# Sequence changes in a nanobody designed against a pyrophosphokinase

The target was 2-amino-4-hydroxy-6-hydroxymethyldihydropteridine pyrophosphokinase from unclassified Candidatus Hydrogenedentes.

Target sequence: MNEPSFKTCYISVGGNIHPEETIPRALEMLHAAHIIRGISTFYRTPPINRPEQPHYLNGAVMLPFEGQLRELKYAVLRPIEEALGRKRTVDKFAARAIDLDVVLCGQLVIEEPGLVIPDPDIRKRPFLAAALLELNRALVLPDDNTSLRALVNDEQRRALVPDVPFTTLLRERFLK

Starting nanobody (VHH, numbered sequentially along the chain): EVQLVESGGGLVQAGGSLRLSCVASGIDISNHVMAWYRQPPGNERDWVATIFLDDTYYADSVKGRFTVSRDNAKNTLYLQMNSLEPEDTATYYCWDLQKRIWGQGTLVTVSS

Folding the sequences together gives this model.
């Protein structure tokens, strides 16, 4: 019998419309389908180019996954986002109830329409690199072998605004 | 063997109602995230409604007209569709998020 082949996948999680309600609900749905093995600190982050919008709560989770990553994106994550009120608009800065993205999975490198792994946001957003490092300190981006430690320095890490009560709630709910 | 089998589609006049059923076999769907999708002719599948435990969620286009429900004793998912419009014409699919499986679909045609 062949051994099952699965990878640790990292999912960025965020939203700024009632995120204290919406994010736990999204994680309940995700956890029911794929057991969450780790939850990073969630950070309060400002919306991009829309200072009038509420701040985001953003973090990352990790889970084992077997199968095609396009299936994880479109058959698992997208249905959860749709159920919880994500609208698809041309305004990429619009407020969002929930945003779930596969950002990294094992050593996979994918560049397809709608699916780019490693996600470029890992290099662009300090909270995401910090969250991923929290989940696995040895992470390396498989496309160019950059260590995630090189992507965020101590000053950037200290500038992040953690939401400790919210993070604790999520970890107690799903990680027991 | 896990299967989802949809039924209840058909031709209906605008303003009418239909109830779709999705019978699951080989799995217990009582704690699964279950959904209805629809595929209008020549288009991609669109999300319609989701049920998880006691919570229900609806696409804006069907909110107030469609109701998703589940009968755990019959292992069956339902979609009650009221006030049907021609834009509701599509093949309707049942979907199980945990097993990542689709049913075969049931066609709903709404005439004007």
């Amino acid at each position: 019998m062949n051994e099952p082949s699965f990878k640790t996948c990292y999912i960025s999680v965020g939203g700024n419309i009632h995120p204290e309600e919406t994010i736990p609900r999204a994680l309940e749905m995700l956890h029911a389908a794929h057991i969450i093995r780790g939850i990073s600190t969630f950070y309060r982050t400002p919306p991009i180019n829309r200072p009038e919008q509420p701040h985001y709560l953003n973090g990352a989770v990790m889970l084992p996954f077997e199968g095609q990553l396009r299936e994880l994106k479109y058959a698992v994550l997208r249905p959860i986002e749709e159920a919880l009120g994500r609208k698809r608009t041309v305004d990429k800065f619009a407020a969002r109830a929930i945003d779930l993205d596969v950002v990294l999975c094992g050593q996979l490198v994918i560049e397809e329409p709608g699916l780019v792994i490693p996600d470029p946001d890992i290099r662009k957003r300090p909270f995401l690199a910090a969250a991923l490092l929290e989940l696995n300190r040895a992470l390396v981006l498989p496309d160019d072998n950059t260590s995630l430690r090189a992507l965020v320095n101590d000053e950037q890490r200290r500038a992040l605004v953690p939401d400790v009560p919210f993070t604790t709630l999520l970890r107690e709910r799903f990680l027991k | 063997e896990v299967q989802l089998v949809e039924s209840g589609g058909g031709l209906v006049q605008a303003g009418g109602s239909l109830r779709l059923s999705c019978v699951a076999s080989g799995i217990d769907i009582s704690n699964h995230v279950m959904a209805w999708y629809r595929q209008p002719p020549g288009n991609e599948r669109d999300w319609v409604a989701t049920i998880f435990l006691d919570d229900t969620y609806y696409a804006d286009s069907v909110k107030g007209r469609f109701t998703v429900s589940r009968d755990n004793a019959k292992n069956t998912l339902y979609l009650q569709m009221n006030s049907l419009e021609p834009e509701d014409t599509a093949t309707y699919y049942c979907w199980d998020l945990q097993k990542r499986i689709w049913g075969q679909g049931t066609l709903v045609t709404v005439s004007s």

All structures and binding outcomes described here were predicted computationally, not observed experimentally.

## Q98→V

For Q98→V, the model expected binding to hold. Glutamine at this CDR3 position had rested against target A32 and A33. The shorter valine reached only A33, and the neighbouring binder residue L97 lost its own contact with that alanine. These losses appeared to cost little, and the starting design remained the parent sequence.

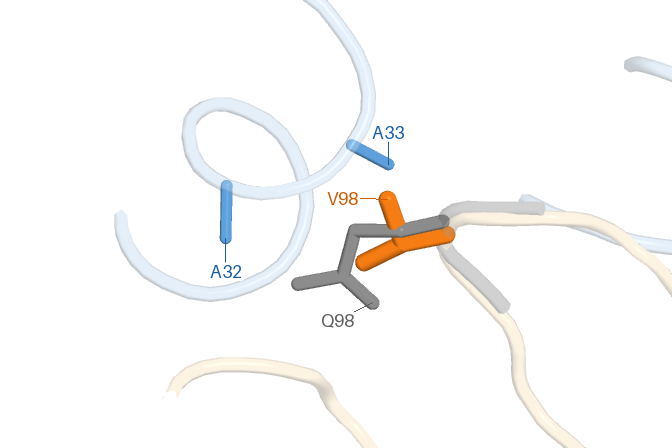
Q98→V beside target A32 and A33, with the old side chain in gray, the new one in orange and target residues in blue. Here and below, any dashes link polar atoms that lie close in one sampled model; the discussion ignores those that don't recur across predictions.

## D55→L/Y57→D

In our computational screen, D55→L/Y57→D was predicted to weaken binding greatly. In CDR2, D55 had formed a salt bridge with target R25, while Y57 had covered target M29, A83 and L84. The variant could not be placed reliably on the target. Removing an ion pair and bringing a carboxylate to a nonpolar patch were both plausible causes.

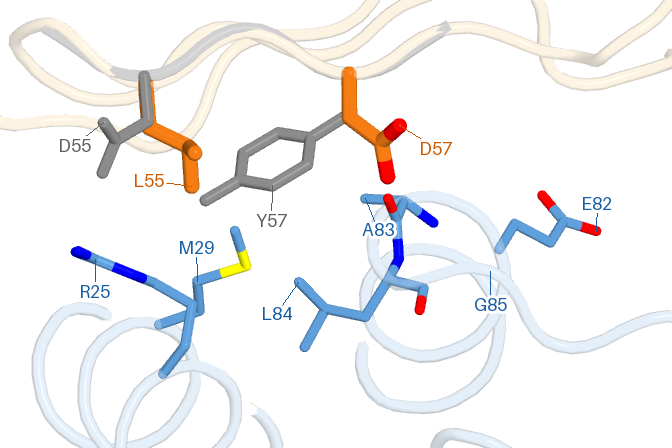
D55→L/Y57→D superimposed on the parent pose, near target R25, M29, A83 and L84.

## W95→F/Q98→V/R100→K

Predicted binding after W95→F/Q98→V/R100→K was better than that of the parent sequence. Within CDR3, F95 kept the tryptophan's contact with target A75, and V98 met target A32 and A33, although binder L97 no longer reached A33. R100 had lain against target F65, E71 and V76, with a salt bridge to E71 and a hydrogen bond to the E66 backbone. K100 instead hydrogen-bonded to target H34 and lay along H34, E71, A75 and V76.

Lysine may have fitted this site better, but the gain could not be assigned to any single change. The variant became the parent sequence.

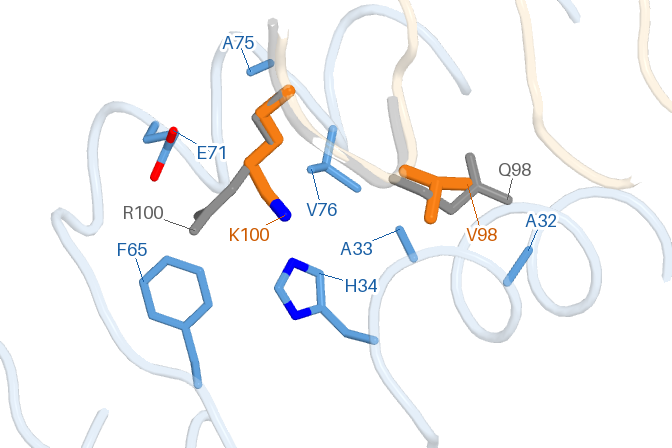
R100→K and Q98→V with target A32, A33, H34, F65, E71, A75 and V76.

## T50→N/F52→V

For T50→N/F52→V, the model expected binding to fall sharply. In CDR2, T50 had touched target A83, and the F52 ring had spanned target E28, M29 and A32 along one helix. No dependable binding geometry emerged. Valine was probably too small to replace the ring, and asparagine may have been too polar for the alanine contact, though neither was tested alone.

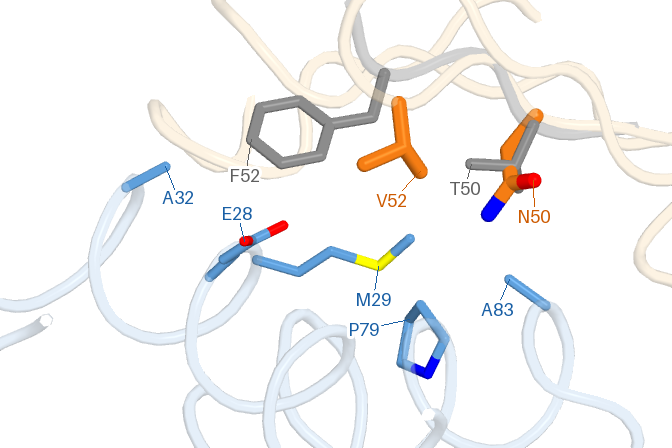
T50→N/F52→V overlaid on the parent pose, with target E28, M29, A32, P79 and A83.

## V33→I/F95→W/V98→Q

The combination V33→I/F95→W/V98→Q was predicted to weaken binding substantially. It enlarged a CDR1 side chain and restored two starting residues in CDR3. Binder I33 and W95 still met target M29 and A75, respectively, but Q98 kept only target A33, losing A32, and binder K100 lost target V76. These modest differences did not fully explain so large a decline. The bulkier side chains may have disturbed a close fit.

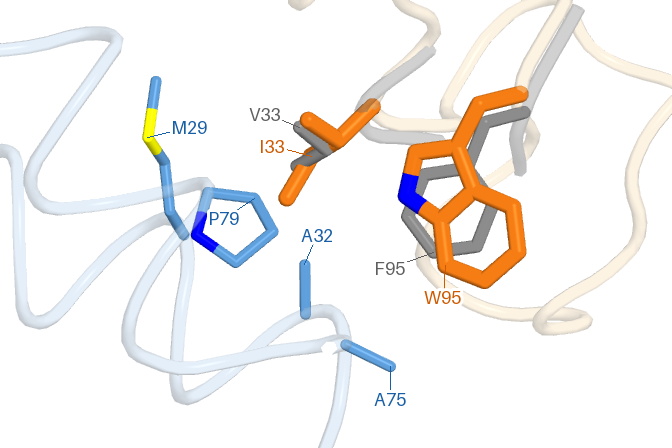
F95→W and V33→I with target M29, A32, A75 and P79.

## D55→R

Modelled binding after D55→R was on par with that of the parent sequence. Reversing the charge removed the salt bridge to target R25 and left the two arginines in contact despite their like charges. However, binder R55 formed a new salt bridge with target E28, about one helical turn away, which presumably offset the loss. The parent sequence kept D55.

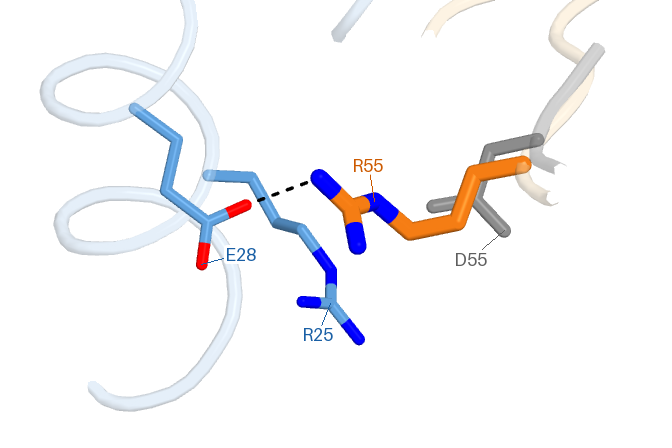
D55→R beside target R25 and E28.

## Y57→I/V98→I

With Y57→I/V98→I, binding was expected to drop steeply. Binder Y57 had contacted target M29, A83 and L84, and V98 had contacted target A32 and A33, but the variant had no well-defined placement. Both replacements were nonpolar, suggesting that hydrophobicity alone was insufficient. Either the loss of the flat ring at position 57 or the added bulk at position 98 could have been responsible.

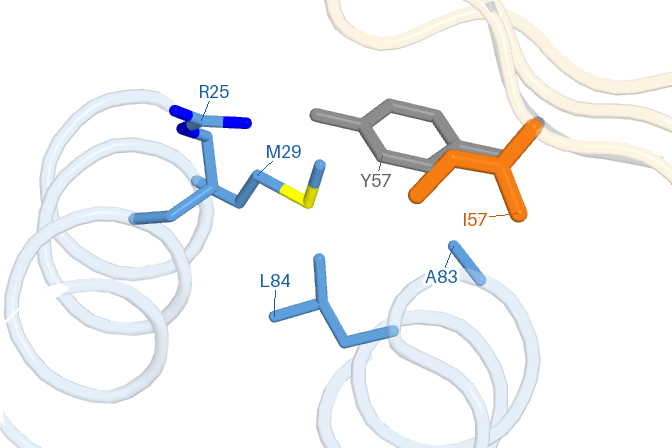
Y57→I superimposed on the parent pose, with target R25, M29, A83 and L84.

## L97→I

In our screen, L97→I was predicted to strengthen binding. Both side chains at this CDR3 position sat against target V76 and P79, so the contact partners did not explain the gain. Isoleucine branches closer to the backbone and may have matched this nonpolar helical surface more closely or steadied the loop. I97 was carried into the parent sequence.

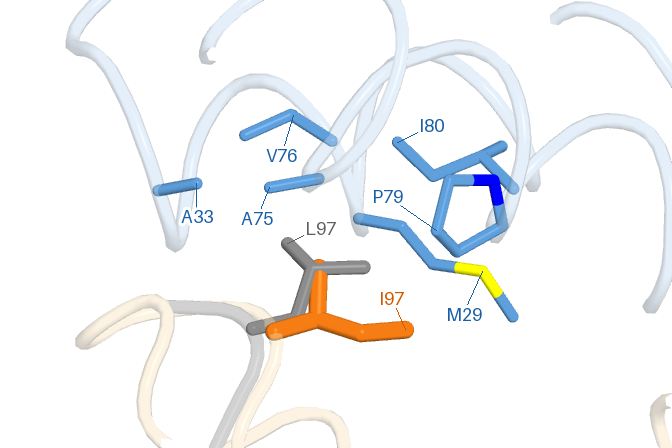
L97→I among target M29, A33, A75, V76, P79 and I80.

## K100→S

Computed binding after K100→S was far worse than that of the parent sequence. Lysine had hydrogen-bonded to target H34 and extended along H34, E71, A75 and V76. Serine lost H34 and only grazed the others. Although polar, it was apparently too short to reach the histidine or to replace the packing supplied by lysine's methylene groups.

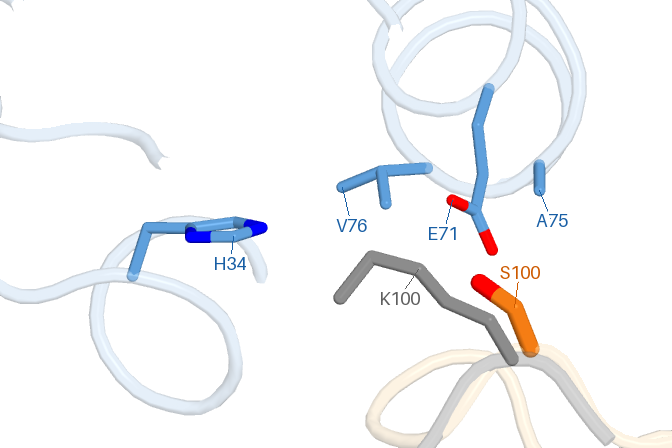
K100→S with target H34, E71, A75 and V76.

## Y57→N/V98→D

For Y57→N/V98→D, the model expected a large fall in binding. The parent residues had covered nonpolar target surfaces, Y57 at M29, A83 and L84, and V98 at A32 and A33. The variant's complex was too uncertain for contacts to be assigned. Burying an amide or a carboxylate without a polar partner costs favorable interactions with water, which probably made these residues poor matches.

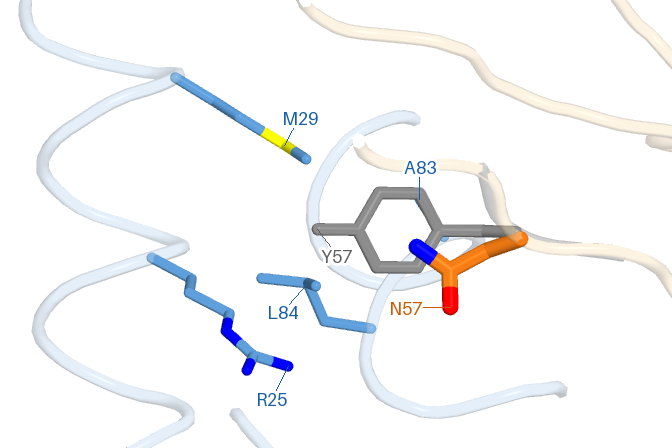
Y57→N overlaid on the parent pose, near target R25, M29, A83 and L84.

## F52→M/V98→I

The pair F52→M/V98→I was predicted to weaken binding severely. Binder F52 had lain across target E28, M29 and A32, with V98 against A32 and A33, and no reliable arrangement was found for their replacements. Flexible methionine may have been a poor substitute for a rigid ring, although crowding by I98 could not be excluded.

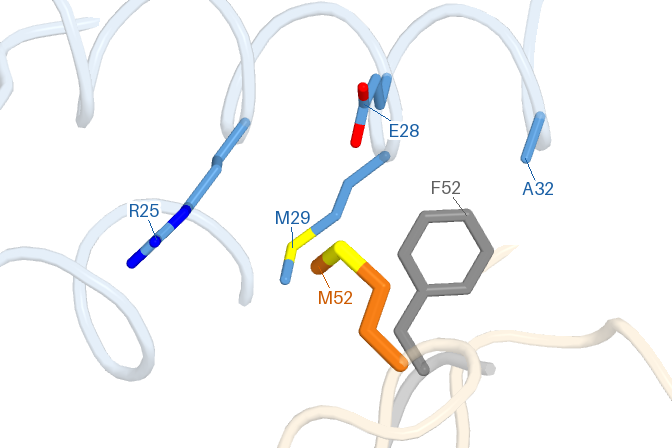
F52→M superimposed on the parent pose, with target R25, E28, M29 and A32.

## I97→G/V98→I

Predicted binding after I97→G/V98→I was much poorer than that of the parent sequence. Glycine removed the side chain that had met target V76 and P79, while isoleucine enlarged the one facing target A32 and A33. The model could not position this variant with confidence. Lost nonpolar packing and a more flexible CDR3 were likely contributors, with the role of I98 again unresolved.

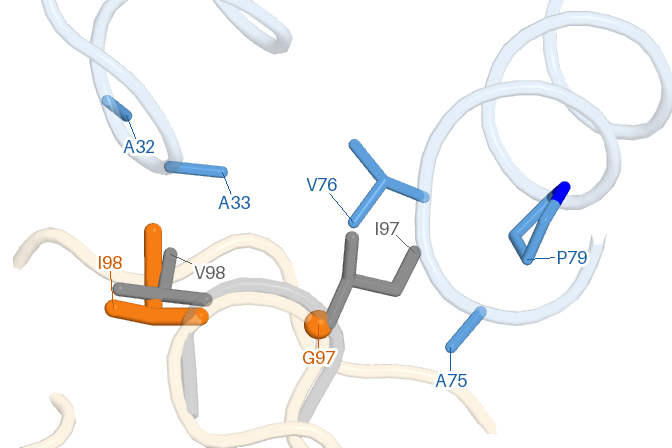
I97→G/V98→I overlaid on the parent pose, with target A32, A33, A75, V76 and P79.

## K100→P

For K100→P, the model expected binding to fall. Proline stayed against target E71 and A75 but gave up lysine's contacts with V76 and H34, including the hydrogen bond. The penalty was milder than with serine, possibly because the proline ring preserved part of the packing.

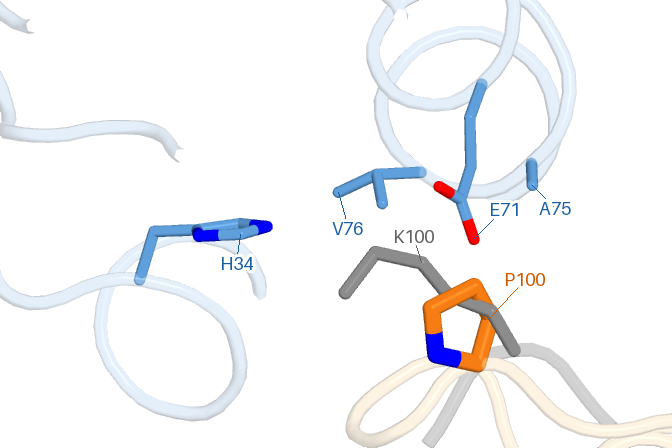
K100→P with target H34, E71, A75 and V76.

## I29→L/L53→K

In our computational screen, I29→L/L53→K was predicted to strengthen binding. Neither binder position, 29 in CDR1 or 53 in CDR2, made persistent contact with the target before or after the change, so direct contacts offered no explanation. An effect on loop conformation or surface charge was possible. Both changes entered the parent sequence, with their separate contributions unknown.

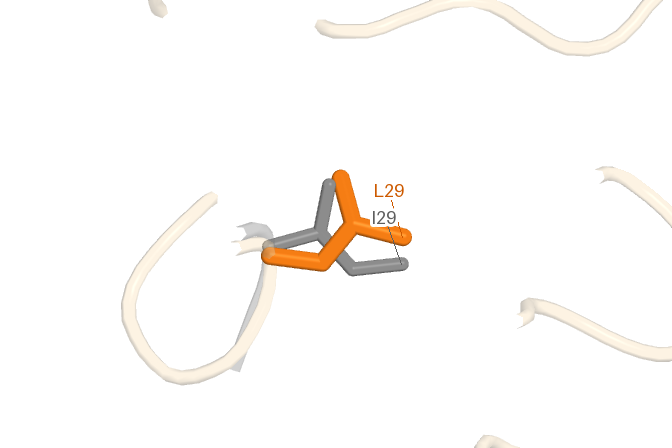
I29→L in the binder, with no target residue near enough to be drawn.

## D55→E/Y57→R/I97→Y

Modelled binding after D55→E/Y57→R/I97→Y was far below that of the parent sequence. Binder D55 had paired with target R25, Y57 had covered target M29, A83 and L84, and I97 had met target V76 and P79. No trustworthy complex was obtained. Glutamate conserved the negative charge, but arginine would bring a charge to a nonpolar patch and tyrosine might overfill the isoleucine site. The individual effects could not be separated.

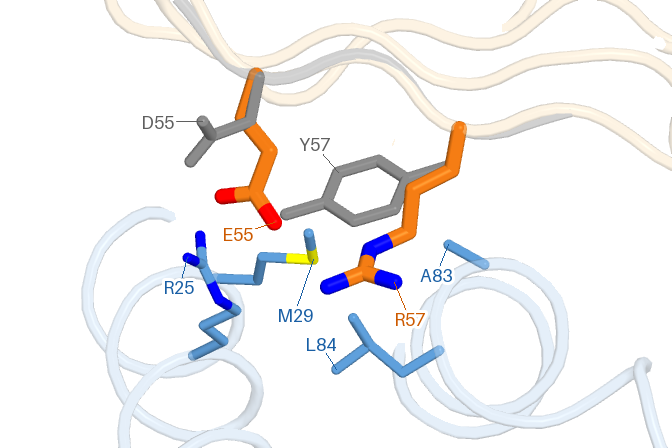
Y57→R and D55→E superimposed on the parent pose, with target R25, M29, A83 and L84.

## F52→I/K100→F

With F52→I/K100→F, binding was expected to decline sharply. The changes removed both the ring over target E28, M29 and A32 and the amine that had hydrogen-bonded to target H34, and the variant's orientation on the target was uncertain. Isoleucine may have covered the helix poorly, while phenylalanine could offer no equivalent hydrogen bond and may have been too bulky beside target E71 and A75.

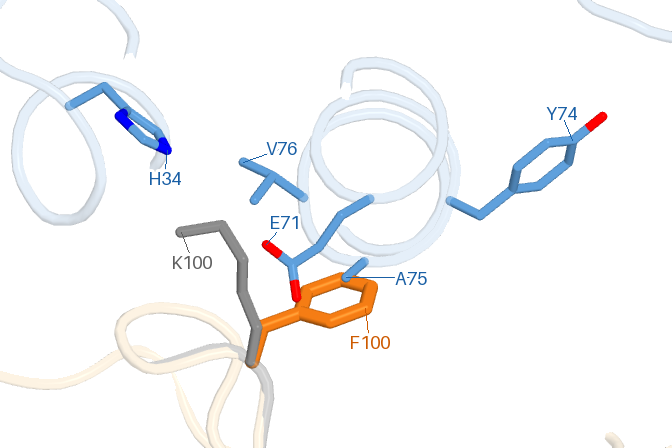
K100→F overlaid on the parent pose, with target H34, E71, Y74, A75 and V76.

## D55→G

The single change D55→G was predicted to weaken binding greatly. The salt bridge to target R25 disappeared, glycine made no lasting target contact, and the nanobody adopted a different pose. Together with the tolerated arginine, this suggested that an ion pair from binder position 55, to either target R25 or E28, helped to hold the binding orientation. Added backbone flexibility may also have contributed.

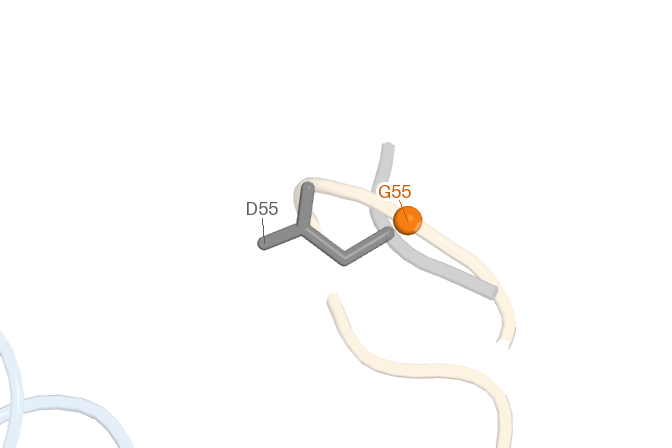
D55→G with the parent binder superimposed on the new pose and no target residue near enough to be drawn.

## I29→L/L53→K/W95→F/L97→I/Q98→V/R100→K

These accumulated changes defined the best design overall. Its predicted binding was far better than that of the starting nanobody, and its interface was modelled with confidence.

Final sequence: EVQLVESGGGLVQAGGSLRLSCVASGIDLSNHVMAWYRQPPGNERDWVATIFKDDTYYADSVKGRFTVSRDNAKNTLYLQMNSLEPEDTATYYCFDIVKKIWGQGTLVTVSS

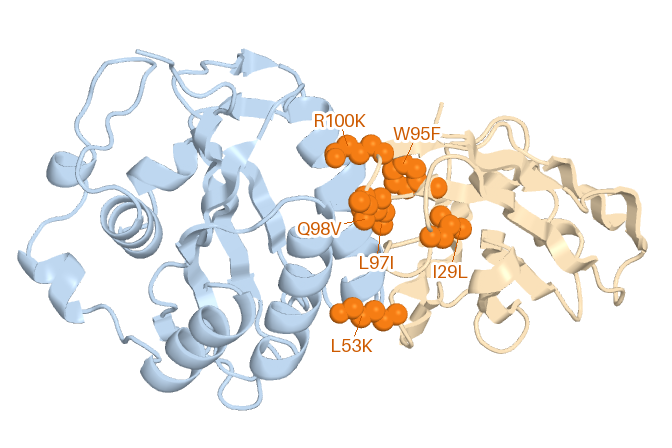
The whole final complex, with the target in pale blue, the binder in pale orange and side chains that differ from the start as orange spheres.

On this target, the predictions favored closely fitting nonpolar side chains across a mostly helical surface, supported by a few polar interactions. In CDR2, they favored aromatic residues, with F52 over target E28, M29 and A32, and Y57 over target M29, A83 and L84. Every variant that replaced either ring lost its well-defined pose, although each also carried another change. Binder position 55 appeared to need a charged side chain able to form a salt bridge, either aspartate to target R25 or arginine to target E28.

In CDR3, the favored arrangement placed F95 on target A75, I97 on target V76 and P79, and V98 on target A32 and A33, while the long K100 side chain lay along target E71, A75 and V76 and hydrogen-bonded to H34. Single changes supported isoleucine over leucine at position 97 and lysine over serine or proline at position 100. F95, V98 and the noncontacting L29 and K53 were favored only in combinations. The interface also retained binder V33 on target M29, T50 on target A83, framework W47 on target E82 and A83, and a hydrogen bond from framework Y37 to target E82, none of which was tested individually.

The predictions argued against glycine at binder position 55 and short side chains at position 100. With less certainty, because the changes came together with others, they also argued against nonaromatic residues at 52 and 57, glycine or tyrosine at 97, and aspartate or isoleucine at 98.